The target was a subunit of the KEOPS complex from a Desulfurococcaceae archaeon, or possibly one domain of that subunit. Its site consisted mainly of an exposed strand near the N terminus and the helix beside it.

Target sequence: MSSLKIEIKIRLRSDDLRLLEAFHKATLPDDTNPPANFTITHEIRGNEAVFTIAYSGPTSPEAVRTAASTSEEILRLYKMLLEAIS

Starting sequence of the 67-residue minibinder: MSFYLRLENKKQEIVIPVNIEVSDDATDEERDEILEEAEEMAHRFFEAQLDTLLASGPEISVEVEVN

This is the structural model for those sequences.
Amino acid sequence: MSSLKIEIKIRLRSDDLRLLEAFHKATLPDDTNPPANFTITHEIRGNEAVFTIAYSGPTSPEAVRTAASTSEEILRLYKMLLEAIS
Amino acid sequence: MSFYLRLENKKQEIVIPVNIEVSDDATDEERDEILEEAEEMAHRFFEAQLDTLLASGPEISVEVEVN
Repeated sequence: MSSLKIEIKIRLRSDDLRLLEAFHKATLPDDTNPPANFTITHEIRGNEAVFTIAYSGPTSPEAVRTAASTSEEILRLYKMLLEAIS
Repeated sequence: MSFYLRLENKKQEIVIPVNIEVSDDATDEERDEILEEAEEMAHRFFEAQLDTLLASGPEISVEVEVN
């Protein structure tokens, strides 16, 4: 049976620490129930936020779509915060 | 396969490295399906982030790499 591994790292760097703090607070509650075979983590490192979405399991086009949708939700949140603070 | 997107201006940088590996025993159909989904993902990421950076400043540097 074939297998699939996906790793997406979303690295968001900004000199505006208010933006990074707001982003960190907004994403804190989201990591407790990832879909099957997914791992979702995030961290703040200085002026950079890093969000990691990883999958390891059976080959599945749906897993790719889920990884994409999860990533887009995170990026959409960042855009909203950037627009609100700017 | 892997790809990444880098978009930046004076205030913000967005970098999204993506790695997708399908095992050697996958069929050609399985590989093609995964490739199609990955290409759609890359297109959606690029469009979404370009809009974000245009809203924050006029100069945008874009880099796309596919391996």

The binder's second strand, positions 12 to 21, paired with the target strand through backbone hydrogen bonds, while its helix lay along the target helix from P61 to K79. Every effect reflects how a predictive model rated the interface, so structures and outcomes alike were computed, not measured.

The first mutant changed I to L at position 16 of the binder strand, and computed binding stayed about the same. Leucine kept the contact with target L75 and also reached target I10, suggesting that either aliphatic shape suited this nonpolar patch. The edit was not kept.

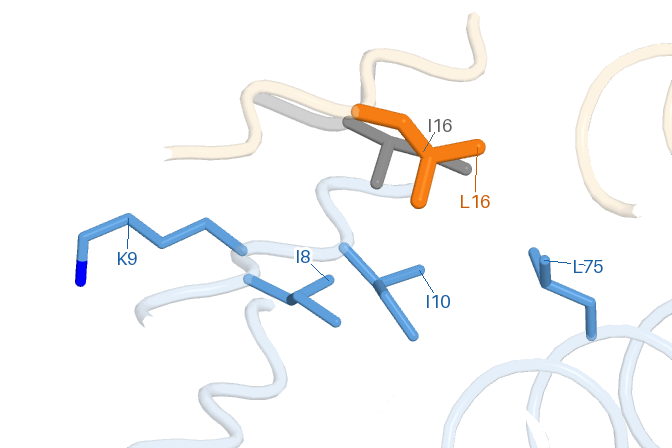
The edit I to L at position 16 near target I10 and L75, with the old side chain in gray, the new one in orange and target residues in blue. Here and below, any dashes link polar atoms that lie close in one sampled model; the description keeps to bonds found in a majority of the models.

With E to K at position 13, computed binding was essentially unchanged. This strand residue lost its salt bridge to target R13 and placed a positive charge beside it, but their backbone hydrogen bond survived. The charge pair apparently mattered little, and the starting design remained the best so far.

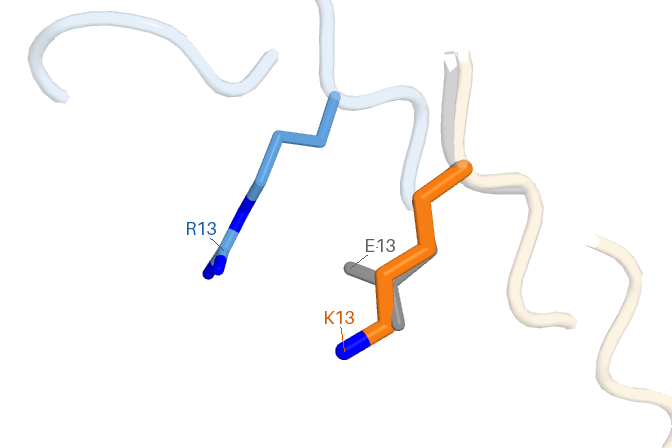
The edit E to K at position 13, beside target R13.

Changing I to Q at position 34 sent computed binding sharply down. From the binder helix, isoleucine had nestled among target L4, T59, P61 and V64. The mutant could not be placed reliably on the target, so its contacts were unknown, but a polar amide was probably ill suited to this largely hydrophobic pocket.

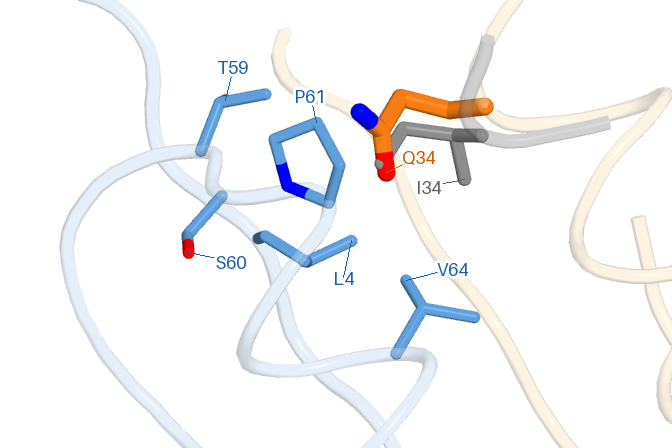
The edit I to Q at position 34, with target L4, T59, P61 and V64.

Computed binding held level after I to E at position 14. Glutamate preserved this strand position's contact with target L12 and added one with target Y78. Its methylene groups may have stood in for part of the isoleucine, but the edit was not adopted.

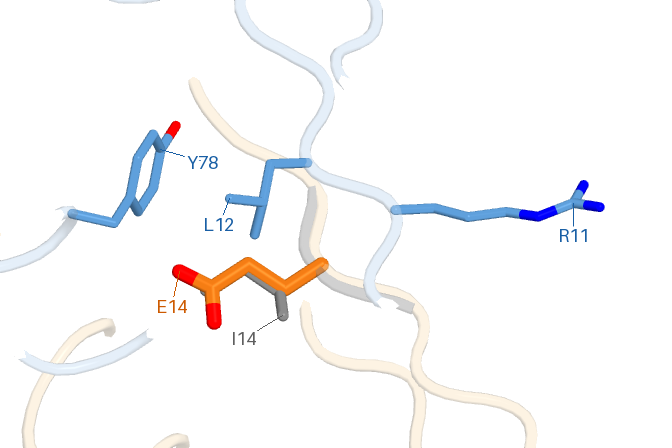
The edit I to E at position 14, with target R11, L12 and Y78.

The edit V to T at position 22 made little difference to computed binding and was set aside. At the end of the binder strand, valine had only grazed target S3, L4 and T59, and threonine grazed the first two. A polar group of similar size was evidently tolerable at so peripheral a position.

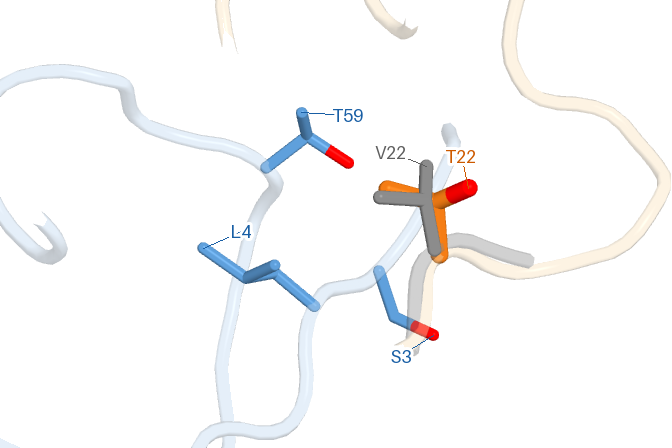
The edit V to T at position 22, with target S3, L4 and T59.

A double mutant combined Q to D at position 12 with I to L at position 14, leaving computed binding about where it was. The shorter aspartate kept a hydrogen bond to target S14 but lost the one to Y78 and the contact with L82. Leucine, on the same strand, touched target Y78 as well as L12. The edits could have been individually neutral or could have offset each other, and neither was kept.

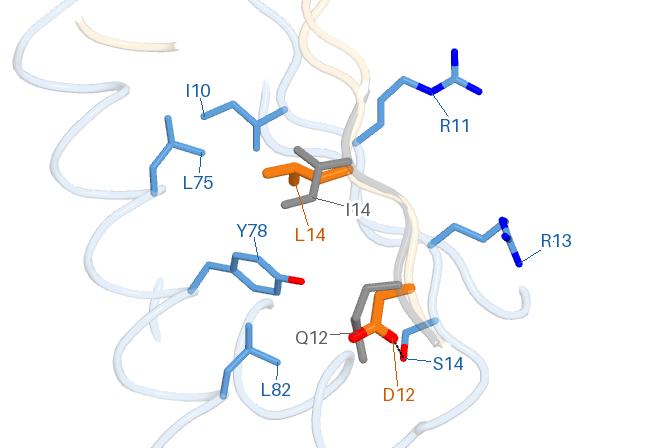
The edits Q to D at position 12 and I to L at position 14, with target S14, Y78 and L82.

When the edit was V to G at position 18, computed binding went up. Valine had rested against target I8 from the middle of the paired strand, whereas glycine only brushed target E7 and I8. Elsewhere, binder K11 gained a backbone hydrogen bond with target D15, binder V15 met target R11 and binder I34 met target S60, while some helix contacts with target P61, V64 and E72 disappeared. Glycine usually disfavors strands, but removing the side chain may have let the binder settle differently. This became the best design so far.

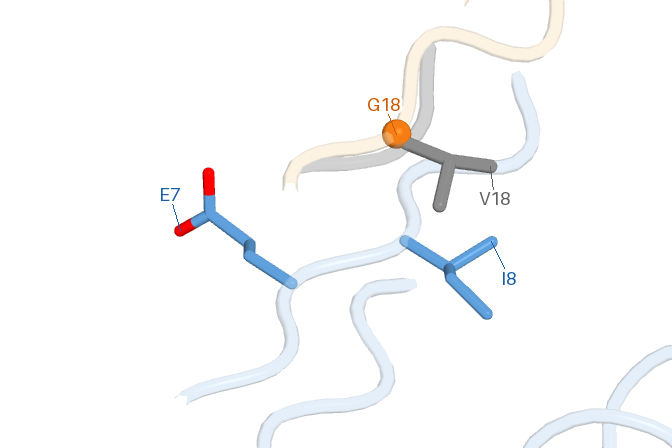
The edit V to G at position 18, with target E7 and I8.

On that background, R to P at position 44 brought computed binding far down. Arginine had formed a salt bridge with target E72, and proline made no stable contact with the target. Proline also lacks the amide hydrogen that a helix needs, so disruption of the binder helix was a plausible cause.

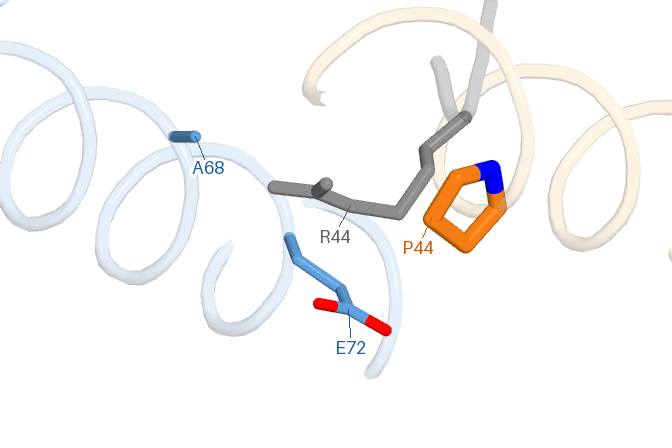
The edit R to P at position 44, with target A68 and E72.

Computed binding fell steeply with K to L at position 11, in the loop leading into the paired strand. The backbone hydrogen bond to target D15 was lost, leucine barely reached target R13, S14 and D15, and binder V15 no longer lay against target R11. A hydrophobic residue may have suited this loop poorly, although these small contact changes did not explain the size of the fall.

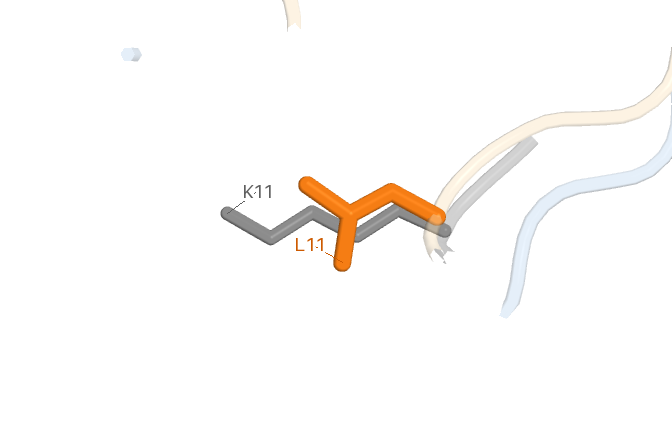
The edit K to L at position 11, with no target residue close enough to be drawn.

Together, Q to E at position 12 and S to Q at position 23 drove computed binding down by a large margin. At one end of the binder strand, glutamate retained the hydrogen bonds to target S14 and Y78. In the loop at the other end, glutamine still bonded to target S3, though its side chain no longer bonded to that residue's backbone as serine's had. Binder S56 also lost contact with target L82. The contacts offered no clear explanation, and neither edit could be singled out.

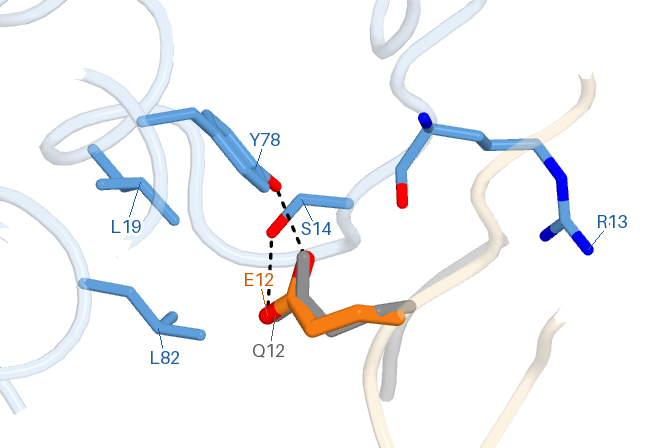
The edit Q to E at position 12, with target S14, Y78 and L82.

The mutant carrying I to L at position 34 showed a large drop in computed binding. Leucine still touched target L4, T59 and P61, but no longer S60 or V64. Since both glutamine and a nonpolar isomer fared badly here, the pocket seemed to require the beta-branched shape of isoleucine as well as its hydrophobicity.

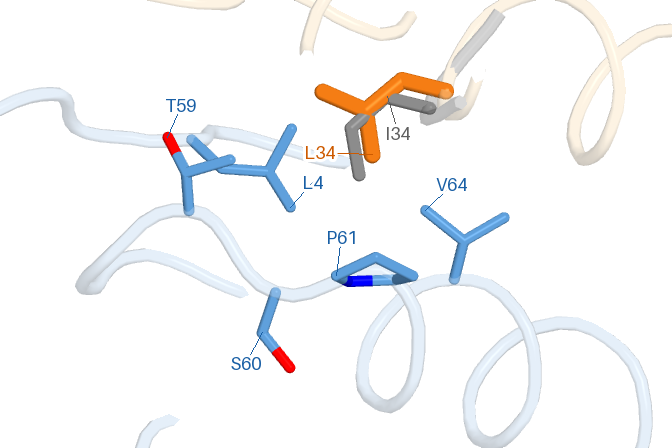
The edit I to L at position 34, with target L4, T59, S60, P61 and V64.

After P to T at position 17, computed binding rose. Threonine kept the backbone hydrogen bond with target K9 without leaning against that residue as proline had, and neighboring binder I16 gained a contact with target I10. Threonine favors extended backbones, so it probably allowed a more regular strand. The edit joined binder G18 in the best design so far.

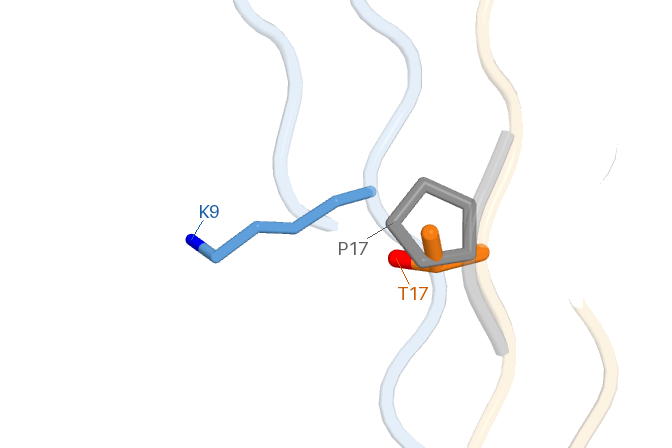
The edit P to T at position 17, beside target K9.

Computed binding scarcely moved with E to D at position 13, which was not carried forward. Aspartate lost the salt bridge to target R13 but kept the backbone bond, as lysine had. Hydrogen bonds from binder K11 and Q12 to target D15 and S14 also disappeared, while binder R44 gained one to target S69. The salt bridge again looked dispensable.

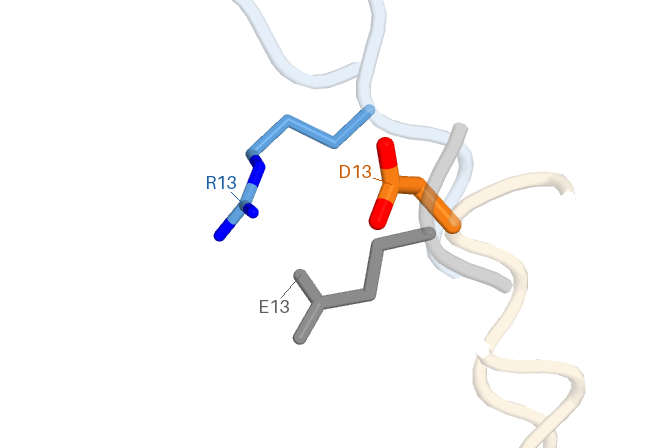
The edit E to D at position 13, beside target R13.

Pairing G to A at position 18 with E to Y at position 37 took computed binding down. Alanine, like glycine, made only glancing contact with target E7 and I8. On the binder helix, tyrosine lay against target P61, V64 and R65 but could not replace glutamate's salt bridge to R65. That loss, the added methyl group at position 18, or both could have been responsible.

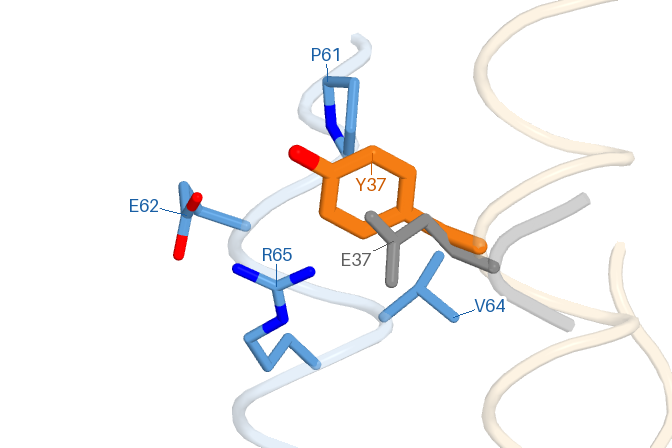
The edit E to Y at position 37, with target P61, V64 and R65.

With F to K at position 45, computed binding went down markedly. Phenylalanine had reached from the binder helix to target I8, A68, S71 and E72, spanning the target's strand and helix, whereas lysine touched only E72. The pose shifted, and binder R44 and T52 lost their links to target E72 and K79. A charged group was probably a poor replacement for nonpolar bulk in the middle of the interface.

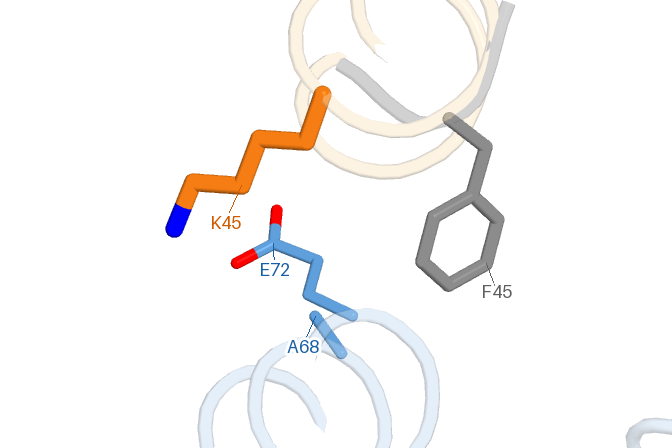
The edit F to K at position 45, with the old binder laid onto the new pose and target A68 and E72 drawn.

The next mutant combined F to L at position 45 with T to I at position 52, and computed binding went up. Leucine covered less than the ring had, touching only target S71 and E72. Farther along the helix, threonine had met only target K79, while isoleucine also reached L75 and Y78, and binder M41 gained target A67. The added nonpolar contact at position 52 offered a plausible explanation, but neither edit was tested alone. Both entered the best design so far, although the bond between binder K11 and target D15 was lost.

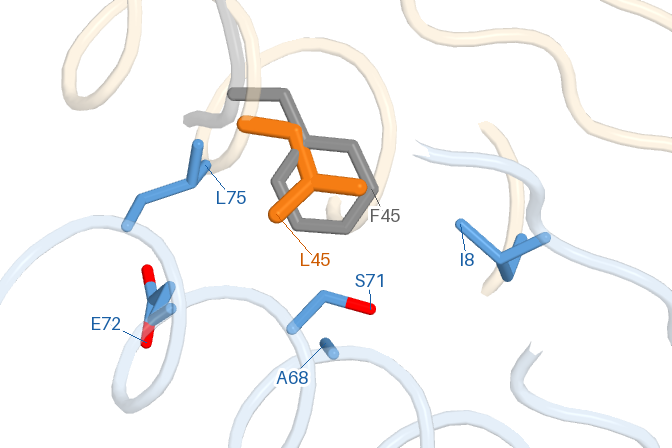
The edit F to L at position 45, with target I8, A68, S71 and E72.

Reversing a charge with R to E at position 44 left computed binding roughly steady, and arginine was retained. Glutamate gave up the hydrogen bond to target S69 and the salt bridge to target E72, and sat near that like charge. Although the background differed, this tolerance suggested that proline had done its harm through the helix backbone more than through the lost salt bridge.

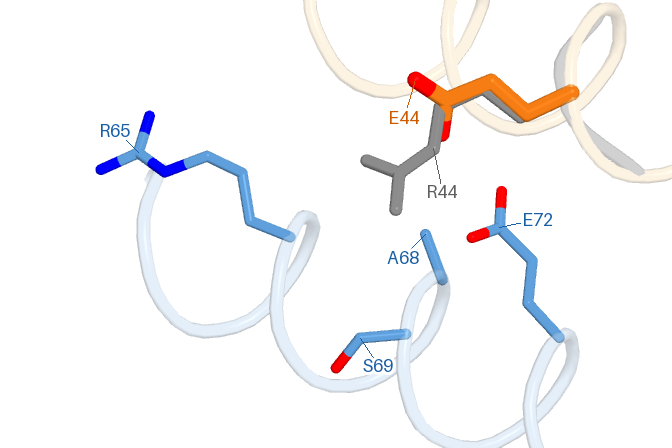
The edit R to E at position 44, with target R65, S69 and E72.

The best design overall carried P to T at position 17, V to G at position 18, F to L at position 45 and T to I at position 52. Its computed binding was far above that of the starting design, and its interface was predicted with confidence.

Final sequence: MSFYLRLENKKQEIVITGNIEVSDDATDEERDEILEEAEEMAHRLFEAQLDILLASGPEISVEVEVN

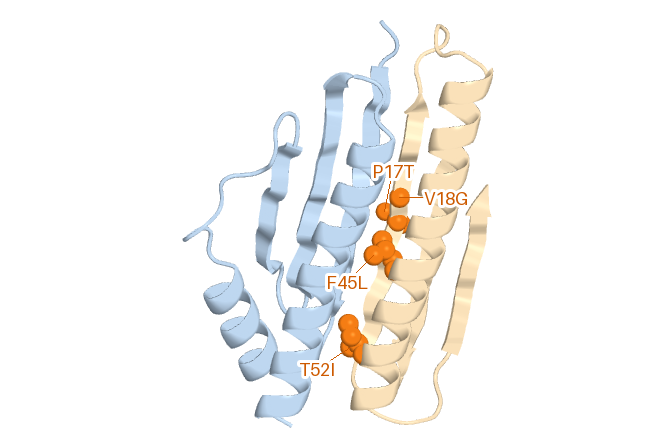
The whole final complex, with the target in pale blue, the binder in pale orange and the side chains that differ from the start as orange spheres.

Overall, the predictions favored a binder whose strand and adjoining loop paired with the target backbone from S3 to R13, and whose helix covered the neighboring nonpolar surface. On the binder strand, they preferred threonine to proline at position 17 and glycine to valine at position 18, while positions 13, 14, 16 and 22 accepted the alternatives tried. On the binder helix, they favored isoleucine at position 34 for the pocket around target L4 and V64, and a hydrophobic residue at position 45. The best combination tried was binder L45 with I52, the latter facing target L75, Y78 and K79.

The salt bridges to target R13 and E72 appeared optional, whereas the one from binder E37 to target R65 was never tested alone. The predictions argued against glutamine or even leucine at binder position 34, lysine at 45, proline at 44 and leucine at 11. They also disfavored binder E12 with Q23, and A18 with Y37, though these were assessed only as pairs.